Designing a Helical Minibinder for an Ahrensia Nudix Protein

The target is a Nudix hydrolase domain-containing protein from Ahrensia, and the sequence used here may represent just one domain. The binding site lies along a helix and the loop that follows it, where nonpolar side chains sit among charged ones.

Target sequence: MRKPTLKPQVAVSIAARNADNGAFLLVKRGRAPSKGKWAFAGGRVEFGETLVDAAIRELHEETGLVASNVTFFAPVEIINNDAGADYHYILCVHTGTARGTPIAGDDAADVRWVALEDFDDFDVTDSTLDFAQRIARRDQSSNCD

Starting minibinder, 89 residues: SREELERAAQRLLQIAFAVAAKAEDKPGNYRKALAFLRAVDNPGASNEERRRALDELAAAVRAELRRRGDEEGLRNFERLYREVMRLLQ

A model of the two together, with the target as the first chain:
């Protein structure tokens, strides 16, 4: 029987923006890998789940918020990112909007609305910062219309 | 109005997702809540489609709240259900 960790895994994340002020919802990771770092909510796709459905479910489980207008943004490959462990994820990054006060789920150490200009105050993963900047640039273009 | 529908649906969905997270059939309850959310988020969906998705969700939410004996939760859900149904007329 092959070990499951020897295959690429499909995961989702969601860059949820506050519908009122445009801040990004960030989750402080409570478990390895990257414990203590801030990233978008996300997790593995479950059998029978679409990518969008998984993104909405993971946001709710980790933050208590329900995202609207969720769409796929871009994939990113995460291969062997932690010392001593082999990881291969295809991470499907999504965008969406949400409102309200988040409540950290059992797997998250903290959850916060963070304005893009305040990302430097947090230990944010490099990919999270990159995607947040790209999403904000796209959304500025859309708002001009 | 669509704005009124989206706001009312969001309040109902917050309850539905909270119920789903602790439901006996967690995947099934999430799926029904997501189906209604998609129907509201899709401007091309008809109100008939939205009502059908809402009724499937409501059946699951009611069953779970009754199983828990949560009479206050059930009364609150029914109030929101009636509000959303009125907007889907």
């Amino acid at each position: 029987m092959r070990k499951p960790t020897l295959k690429p895994q499909v995961a989702v994340s969601i860059a949820a923006r506050n519908a009122d002020n445009g801040a990004f919802l960030l989750v402080k990771r409570g478990r390895a890998p990257s414990k203590g770092k801030w990233a978008f909510a996300g997790g593995r796709v479950e059998f029978g789940e679409t990518l969008v459905d998984a993104a909405i479910r993971e946001l709710h489980e980790e933050t208590g918020l329900v995202a609207s207008n969720v769409t796929f943004f871009a994939p990113v490959e995460i291969i062997n990112n932690d010392a001593g462990a082999d990881y291969h994820y295809i991470l499907c990054v999504h965008t969406g909007t949400a409102r309200g006060t988040p409540i950290a789920g059992d797997d998250a150490a903290d959850v916060r609305w963070v304005a893009l200009e305040d990302f430097d105050d947090f230990d944010v993963t490099d990919s999270t910062l990159d995607f947040a900047q790209r999403i904000a640039r796209r959304d500025q273009s859309s708002n001009c219309d | 109005s669509r704005e009124e529908l989206e706001r009312a649906a969001q309040r109902l969905l917050q309850i539905a997702f909270a119920v789903a997270a602790k439901a006996e059939d967690k995947p099934g309850n999430y799926r029904k809540a997501l189906a209604f959310l998609r129907a509201v988020d899709n401007p091309g969906a008809s109100n008939e489609e939205r009502r059908r998705a809402l009724d499937e969700l409501a059946a699951a939410v009611r069953a779970e709240l009754r199983r828990r004996g949560d009479e206050e939760g059930l009364r609150n859900f029914e109030r929101l259900y009636r509000e959303v149904m009125r907007l889907l007329q």

The binder presents its first two helices to the target, meeting Asp53, Ile56, Arg57, His60 and Glu61 on the target helix and Val66, Ser68 and Asn69 on the loop. All structures and outcomes here are computed, with predicted interface scores standing in for measured binding. Each variant is compared with the template, the best design so far. Substitutions always refer to the binder.

What happens with F17L and L34E? Phe17, on helix 1, rests against target Ile56, His60 and Val66, while Leu34, on helix 2, meets Asp53 and Ile56. The variant scores far below the template, and no reliable complex is predicted. Leucine may cover less of the patch, and glutamate may be repelled by Asp53, but the two effects cannot be separated.

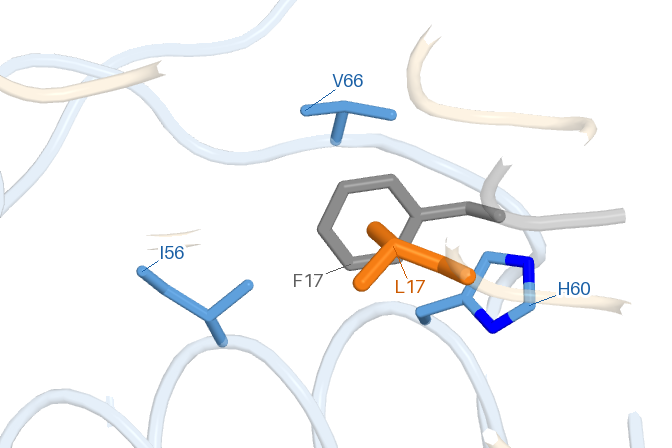
F17L beside target Ile56, His60 and Val66, with the old side chain gray, the new one orange and target residues blue. Dashes in these pictures mark polar contacts in a single prediction; some don't hold up in repeat predictions, and the text doesn't count them.

How does the combination L13E, Q14H, F17R and R38E fare? Binder Leu13 and Gln14 graze target Val66, Phe17 covers the patch around Ile56, and Arg38 forms a salt bridge with Asp53. It scores far below the template, with its placement uncertain. Putting charges against nonpolar surface and reversing a salt bridge partner are both plausible costs.

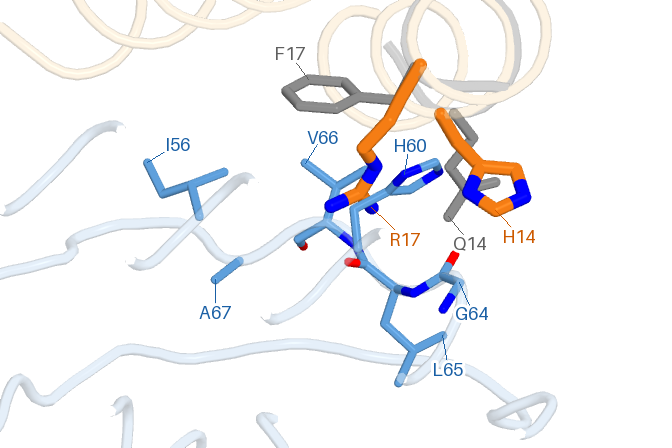
F17R and Q14H overlaid on the template's pose, near target Ile56, His60 and Val66.

What does D41A do? Asp41, on helix 2, touches target Ser68 and hydrogen bonds to the backbone of Asn69. This variant scores below the template and has no dependable binding position. Alanine's methyl group cannot accept a hydrogen bond, so the aspartate probably helps anchor the binder to the loop.

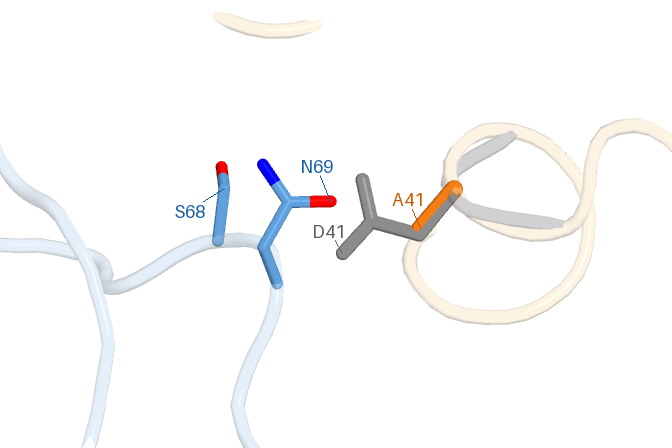
D41A overlaid on the template's pose, beside target Ser68 and Asn69.

And A18V with D41W? Ala18, on helix 1, only brushes target His60, while Asp41 holds the loop at Ser68 and Asn69. The pair scores far below the template, leaving the complex unresolved. Tryptophan gives up the carboxylate and adds considerable bulk, although valine at 18 could also contribute.

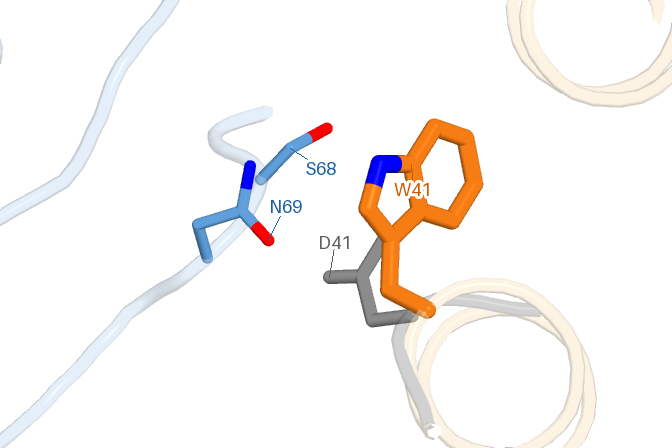
D41W overlaid on the template's pose, next to target Ser68 and Asn69.

What comes of F17L with D41L? These replace the ring lying on target Ile56, His60 and Val66 and the carboxylate bonded to Asn69. Again the variant scores far below the template, without a trustworthy pose. Leucine resembles aspartate in shape but lacks its polarity, and the smaller side chain at 17 may compound that loss.

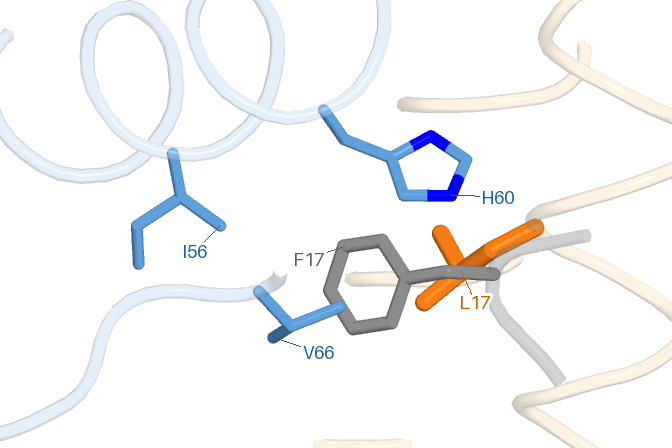
F17L with target Ile56, His60 and Val66.

How do the neighboring substitutions F17G and A18L behave? Binder Phe17 lies across target Ile56, His60 and Val66, and Ala18 sits at the edge of His60. The design scores far below the template and cannot be placed with confidence. Glycine removes the side chain and tends to weaken helices, and a leucine pointing in another direction probably cannot fill the gap.

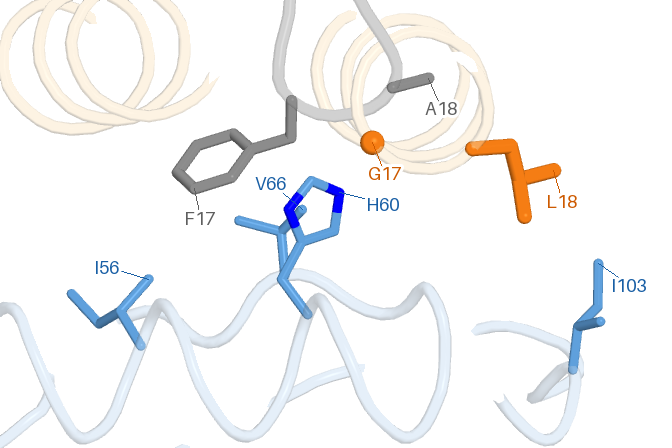
F17G and A18L near target Ile56, His60, Val66 and Ile103.

What is the effect of L13A, Y30I, L34F and D41G? Leu13 skims target Val66, and Tyr30, on helix 2, leans on Arg57 and hydrogen bonds to His60. Leu34 meets Asp53 and Ile56, and Asp41 bonds to Asn69. Together they score far below the template, with no credible docking. Two hydrogen-bonding groups disappear and the nonpolar face changes shape, so no single cause stands out.

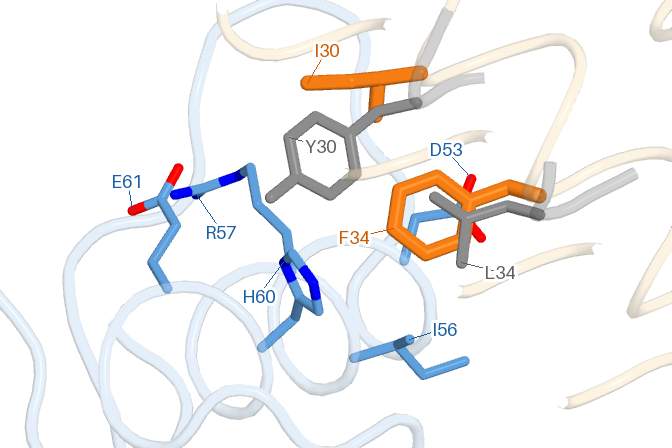
L34F and Y30I facing target Asp53, Ile56, Arg57 and His60.

Where do K26Q, Y30R, L37A and D41V leave the design? Along helix 2, Lys26 pairs with target Glu61, Tyr30 contacts Arg57 and His60, Leu37 touches Ile56, and Asp41 meets Ser68 and Asn69. The variant scores far below the template, and its binding arrangement is unclear. Arginine at 30 might repel Arg57, while the other substitutions remove a charge pair, nonpolar bulk and a hydrogen bond acceptor.

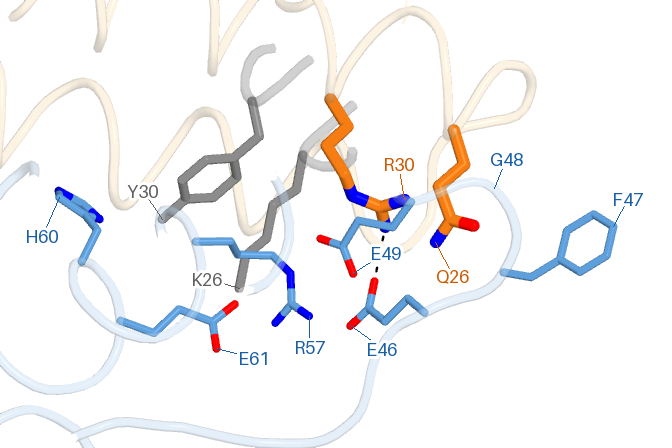
Y30R and K26Q near target Glu49, Arg57, His60 and Glu61.

What about L34M alone? Binder Leu34 sits against Asp53 and Ile56 on the target helix. This variant scores far above the template and replaces it. Met34 keeps both contacts and reaches Arg57, while binder Asp41 now also nestles against Asn69. Methionine is longer, unbranched and flexible, which likely lets it follow this surface more closely while staying nonpolar.

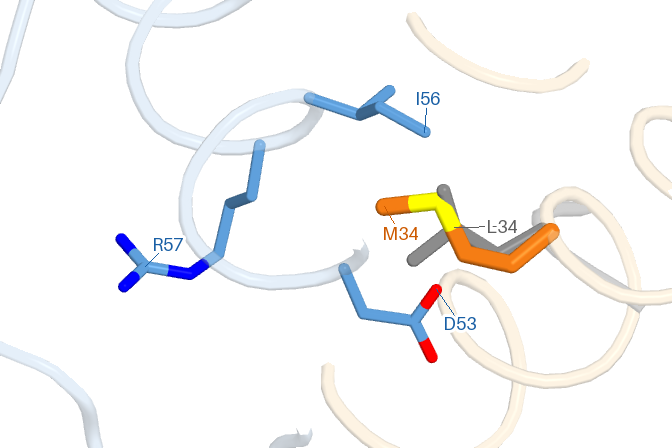
L34M against target Asp53, Ile56 and Arg57.

How does Y30N with M34V compare? Binder Tyr30 contacts target Arg57 and His60, and Met34 spans Asp53, Ile56 and Arg57. The pair scores far below the template, yielding no reliable pose. Both replacements are shorter, and valine also suits helices less well, so helix 2 may lose its reach to the target.

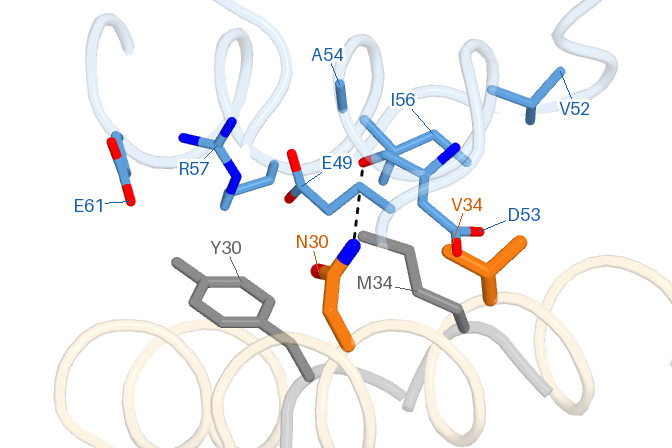
M34V and Y30N opposite target Asp53, Ile56 and Arg57.

What follows from Q10F and R38V? Gln10, on helix 1, hydrogen bonds to target Ser68, and Arg38 pairs with Asp53. The result scores far below the template, and the binder's position is uncertain. Neither nonpolar replacement can make these interactions, which may leave polar target groups without partners.

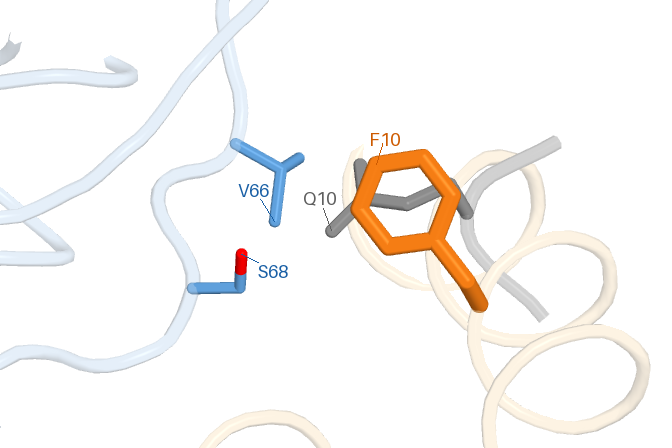
Q10F beside target Val66 and Ser68.

What does A21R do by itself? Ala21, on helix 1, makes only glancing contact with target His60. The variant scores below the template. Arg21 lies against Glu61 and forms a salt bridge with Asp106, while binder Asp41 loses its close fit against Asn69. Reaching the new partners may shift the binder slightly, and a new salt bridge evidently does not guarantee a better prediction.

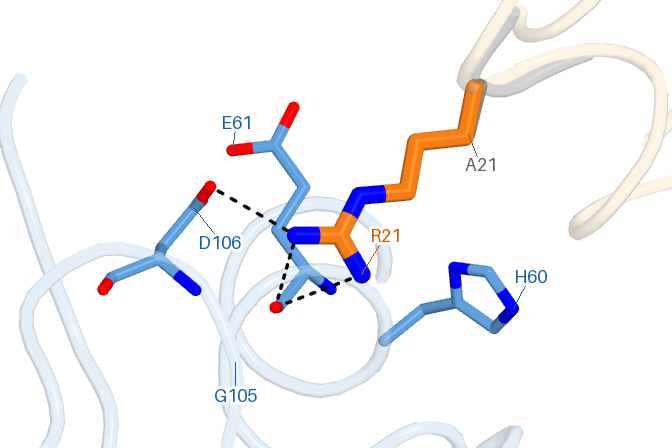
A21R with target His60, Glu61, Gly105 and Asp106.

How do K26Y and R38W fare? Binder Lys26 and Arg38 form salt bridges with target Glu61 and Asp53, respectively. This design scores far below the template, and no convincing complex emerges. Bulky, uncharged rings probably complement these acidic residues poorly, though the share of each substitution is unknown.

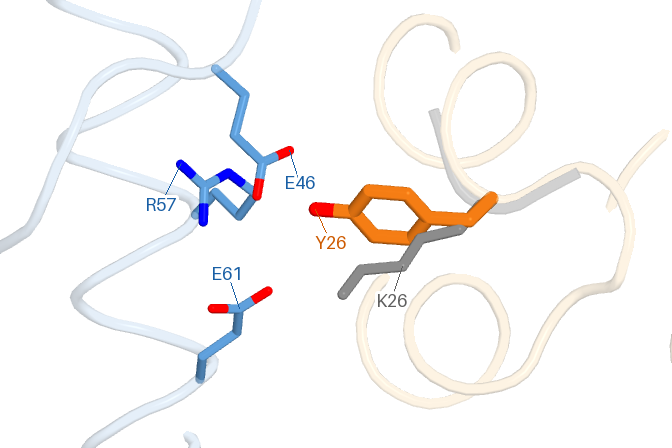
K26Y overlaid on the template's pose, near target Glu46, Arg57 and Glu61.

What happens when Q10M joins Y30D? Binder Gln10 bonds to target Ser68, and Tyr30 meets Arg57 and His60. The combination scores far below the template, with no secure placement. Methionine has roughly glutamine's length but lacks its amide, so the lost hydrogen bond is one suspect, and aspartate's short reach is another.

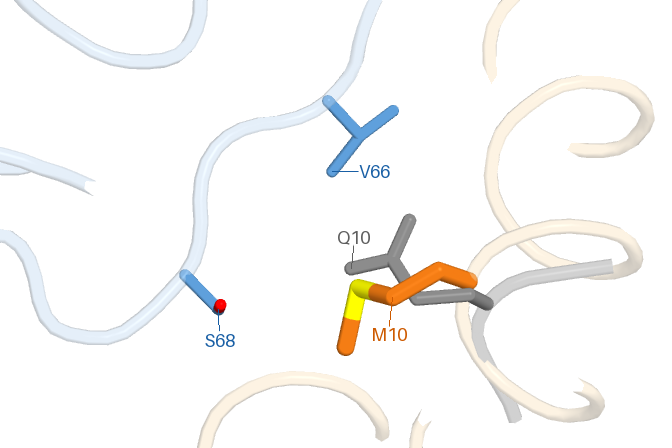
Q10M next to target Val66 and Ser68.

And A18Q with Y30A? Binder Ala18 lies at the fringe of target His60, while Tyr30 bonds to that histidine and rests on Arg57. The variant scores far below the template and lacks a dependable pose. Glutamine may crowd His60, or the tyrosine's contacts may be lost with nothing to replace them.

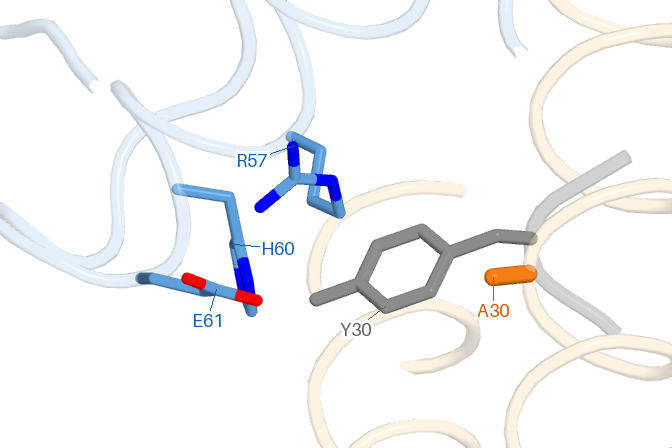
Y30A facing target Arg57, His60 and Glu61.

What do E3D, Q14R, A21R and Y30E do together? Binder Glu3 has no lasting target contact, Gln14 and Ala21 just brush Val66 and His60, respectively, and Tyr30 contacts Arg57 and His60. The variant scores above the template, and all four substitutions carry forward.

Arg14 lies along target Leu65 and Val66, hydrogen bonds to the backbones of Gly64 and Thr101, and makes a backbone hydrogen bond with His60. Arg21 bonds to His60 and touches Glu61, and Asp3 pairs with Arg99. Binder Arg7 now meets Arg99, while Leu13 and Leu37 settle against Val66. However, Glu30 sits near the like charges of target Glu46 and Glu49, Lys26 loses its salt bridge, and Met34 leaves Arg57. Arginine's long reach and multiple hydrogen bond donors make Arg14 a plausible contributor, but no substitution can be credited alone. Tyr30 proves replaceable in this setting.

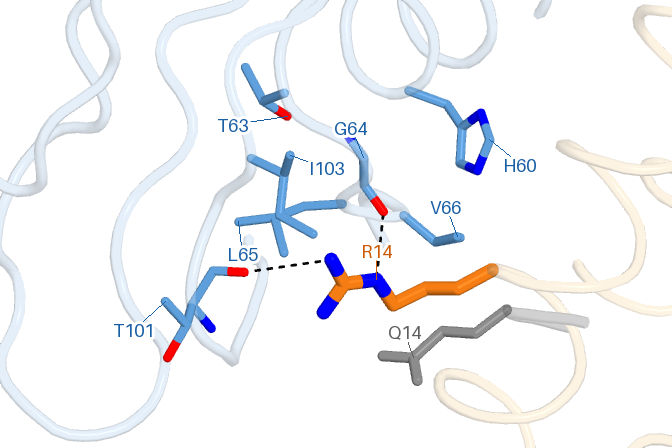
Q14R among target His60, Gly64, Leu65, Val66 and Thr101.

What is the effect of R7A with A20G? On helix 1, Arg7 presses against target Arg99, bringing two positive charges together, while Ala20 has no steady contact. The pair scores far above the template and takes its place. Ala7 still touches Arg99, and binder Glu6 gains contact with Ser68 and Arg99 and a hydrogen bond to Asn69, although Asp3 loses its salt bridge. Relief of repulsion is a likely explanation. Gly20 makes no steady contact, but an indirect effect cannot be excluded.

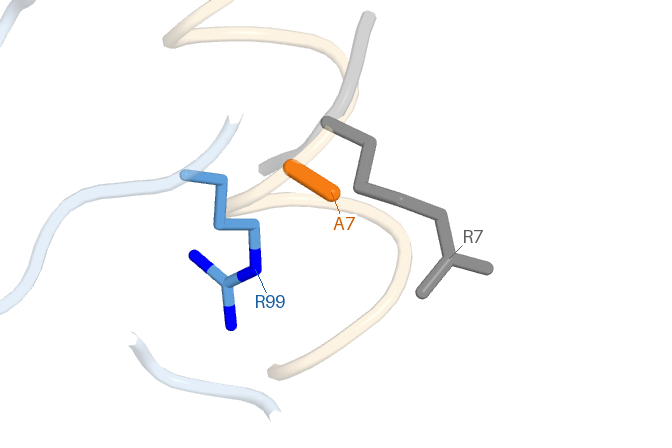
R7A beside target Arg99.

How do E6L, L13V, R14I and F17Y turn out? Binder Glu6 contacts target Ser68 and Asn69 and pairs with Arg99, Leu13 touches Val66, Arg14 bonds to the backbone at Gly64 and Thr101, and Phe17 covers Ile56, His60 and Val66. The variant scores far below the template, with its pose in doubt. Nonpolar residues at 6 and 14 cannot sustain those side-chain bonds, which could explain the drop regardless of the subtler substitutions.

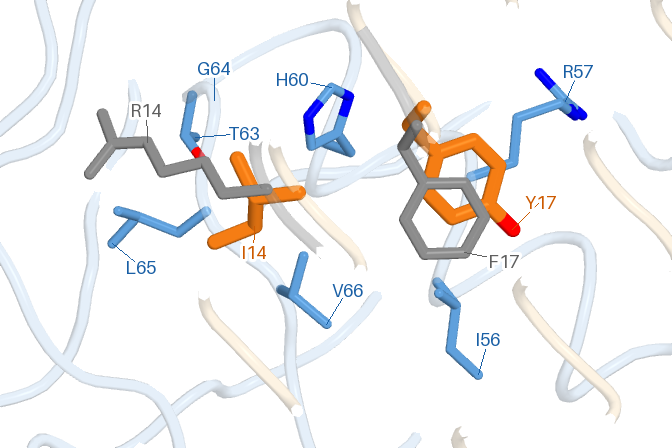
R14I and F17Y overlaid on the template's pose, near target Ile56, His60, Gly64 and Val66.

What does A7W do? Binder Ala7 sits against target Arg99. The variant scores far below the template. Trp7 touches Arg99 and Gly100, but binder Glu6 loses its fit against Ser68 and Arg99, including the salt bridge. The large ring probably crowds this corner and disrupts its neighbor's interactions.

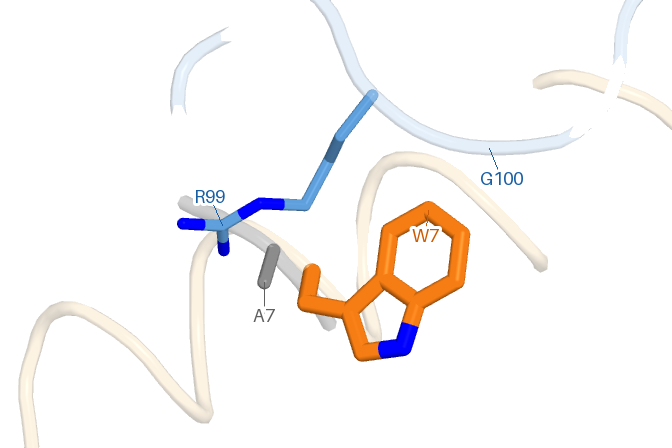
A7W against target Arg99 and Gly100.

The best design overall carries E3D, R7A, Q14R, A20G, A21R, Y30E and L34M. It scores far above the starting binder and has a confidently predicted interface.

Final sequence: SRDELEAAAQRLLRIAFAVGRKAEDKPGNERKAMAFLRAVDNPGASNEERRRALDELAAAVRAELRRRGDEEGLRNFERLYREVMRLLQ

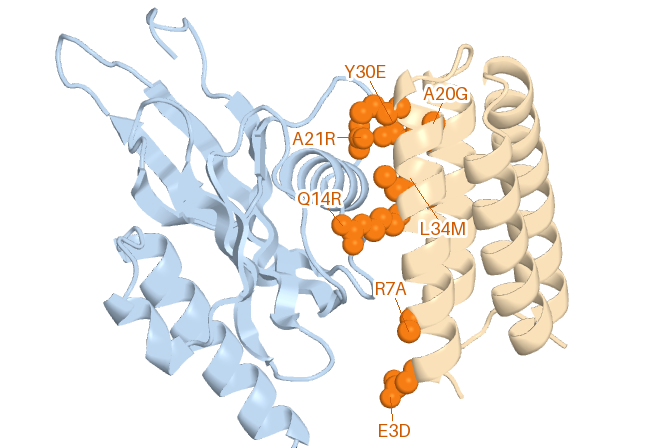
The final complex, with the target pale blue, the binder pale orange and side chains that differ from the start as orange spheres.

The predictions favor a nonpolar center over target Ile56, His60 and Val66, supplied by binder Leu13, Phe17, Leu37 and a flexible Met34. Around it they favor matched polar groups: Glu6 for Arg99 and Asn69, Gln10 for Ser68 and nearby backbone, Arg14 for the backbone of Gly64 and Thr101, Arg38 for Asp53, and Asp41 for Asn69. Position 7 does best small and uncharged. Single substitutions support the choices at 7, 34 and 41, while the rest are inferred from contacts and combined changes. Arg21 helps only, if at all, in combination, and Glu30 remains near a like charge.

The predictions disfavor bulk or positive charge at position 7, and variants that replace Phe17 or strip the polar groups from positions 10, 38 or 41. An added contact appears worthwhile mainly when the interactions lost elsewhere cost less than it brings.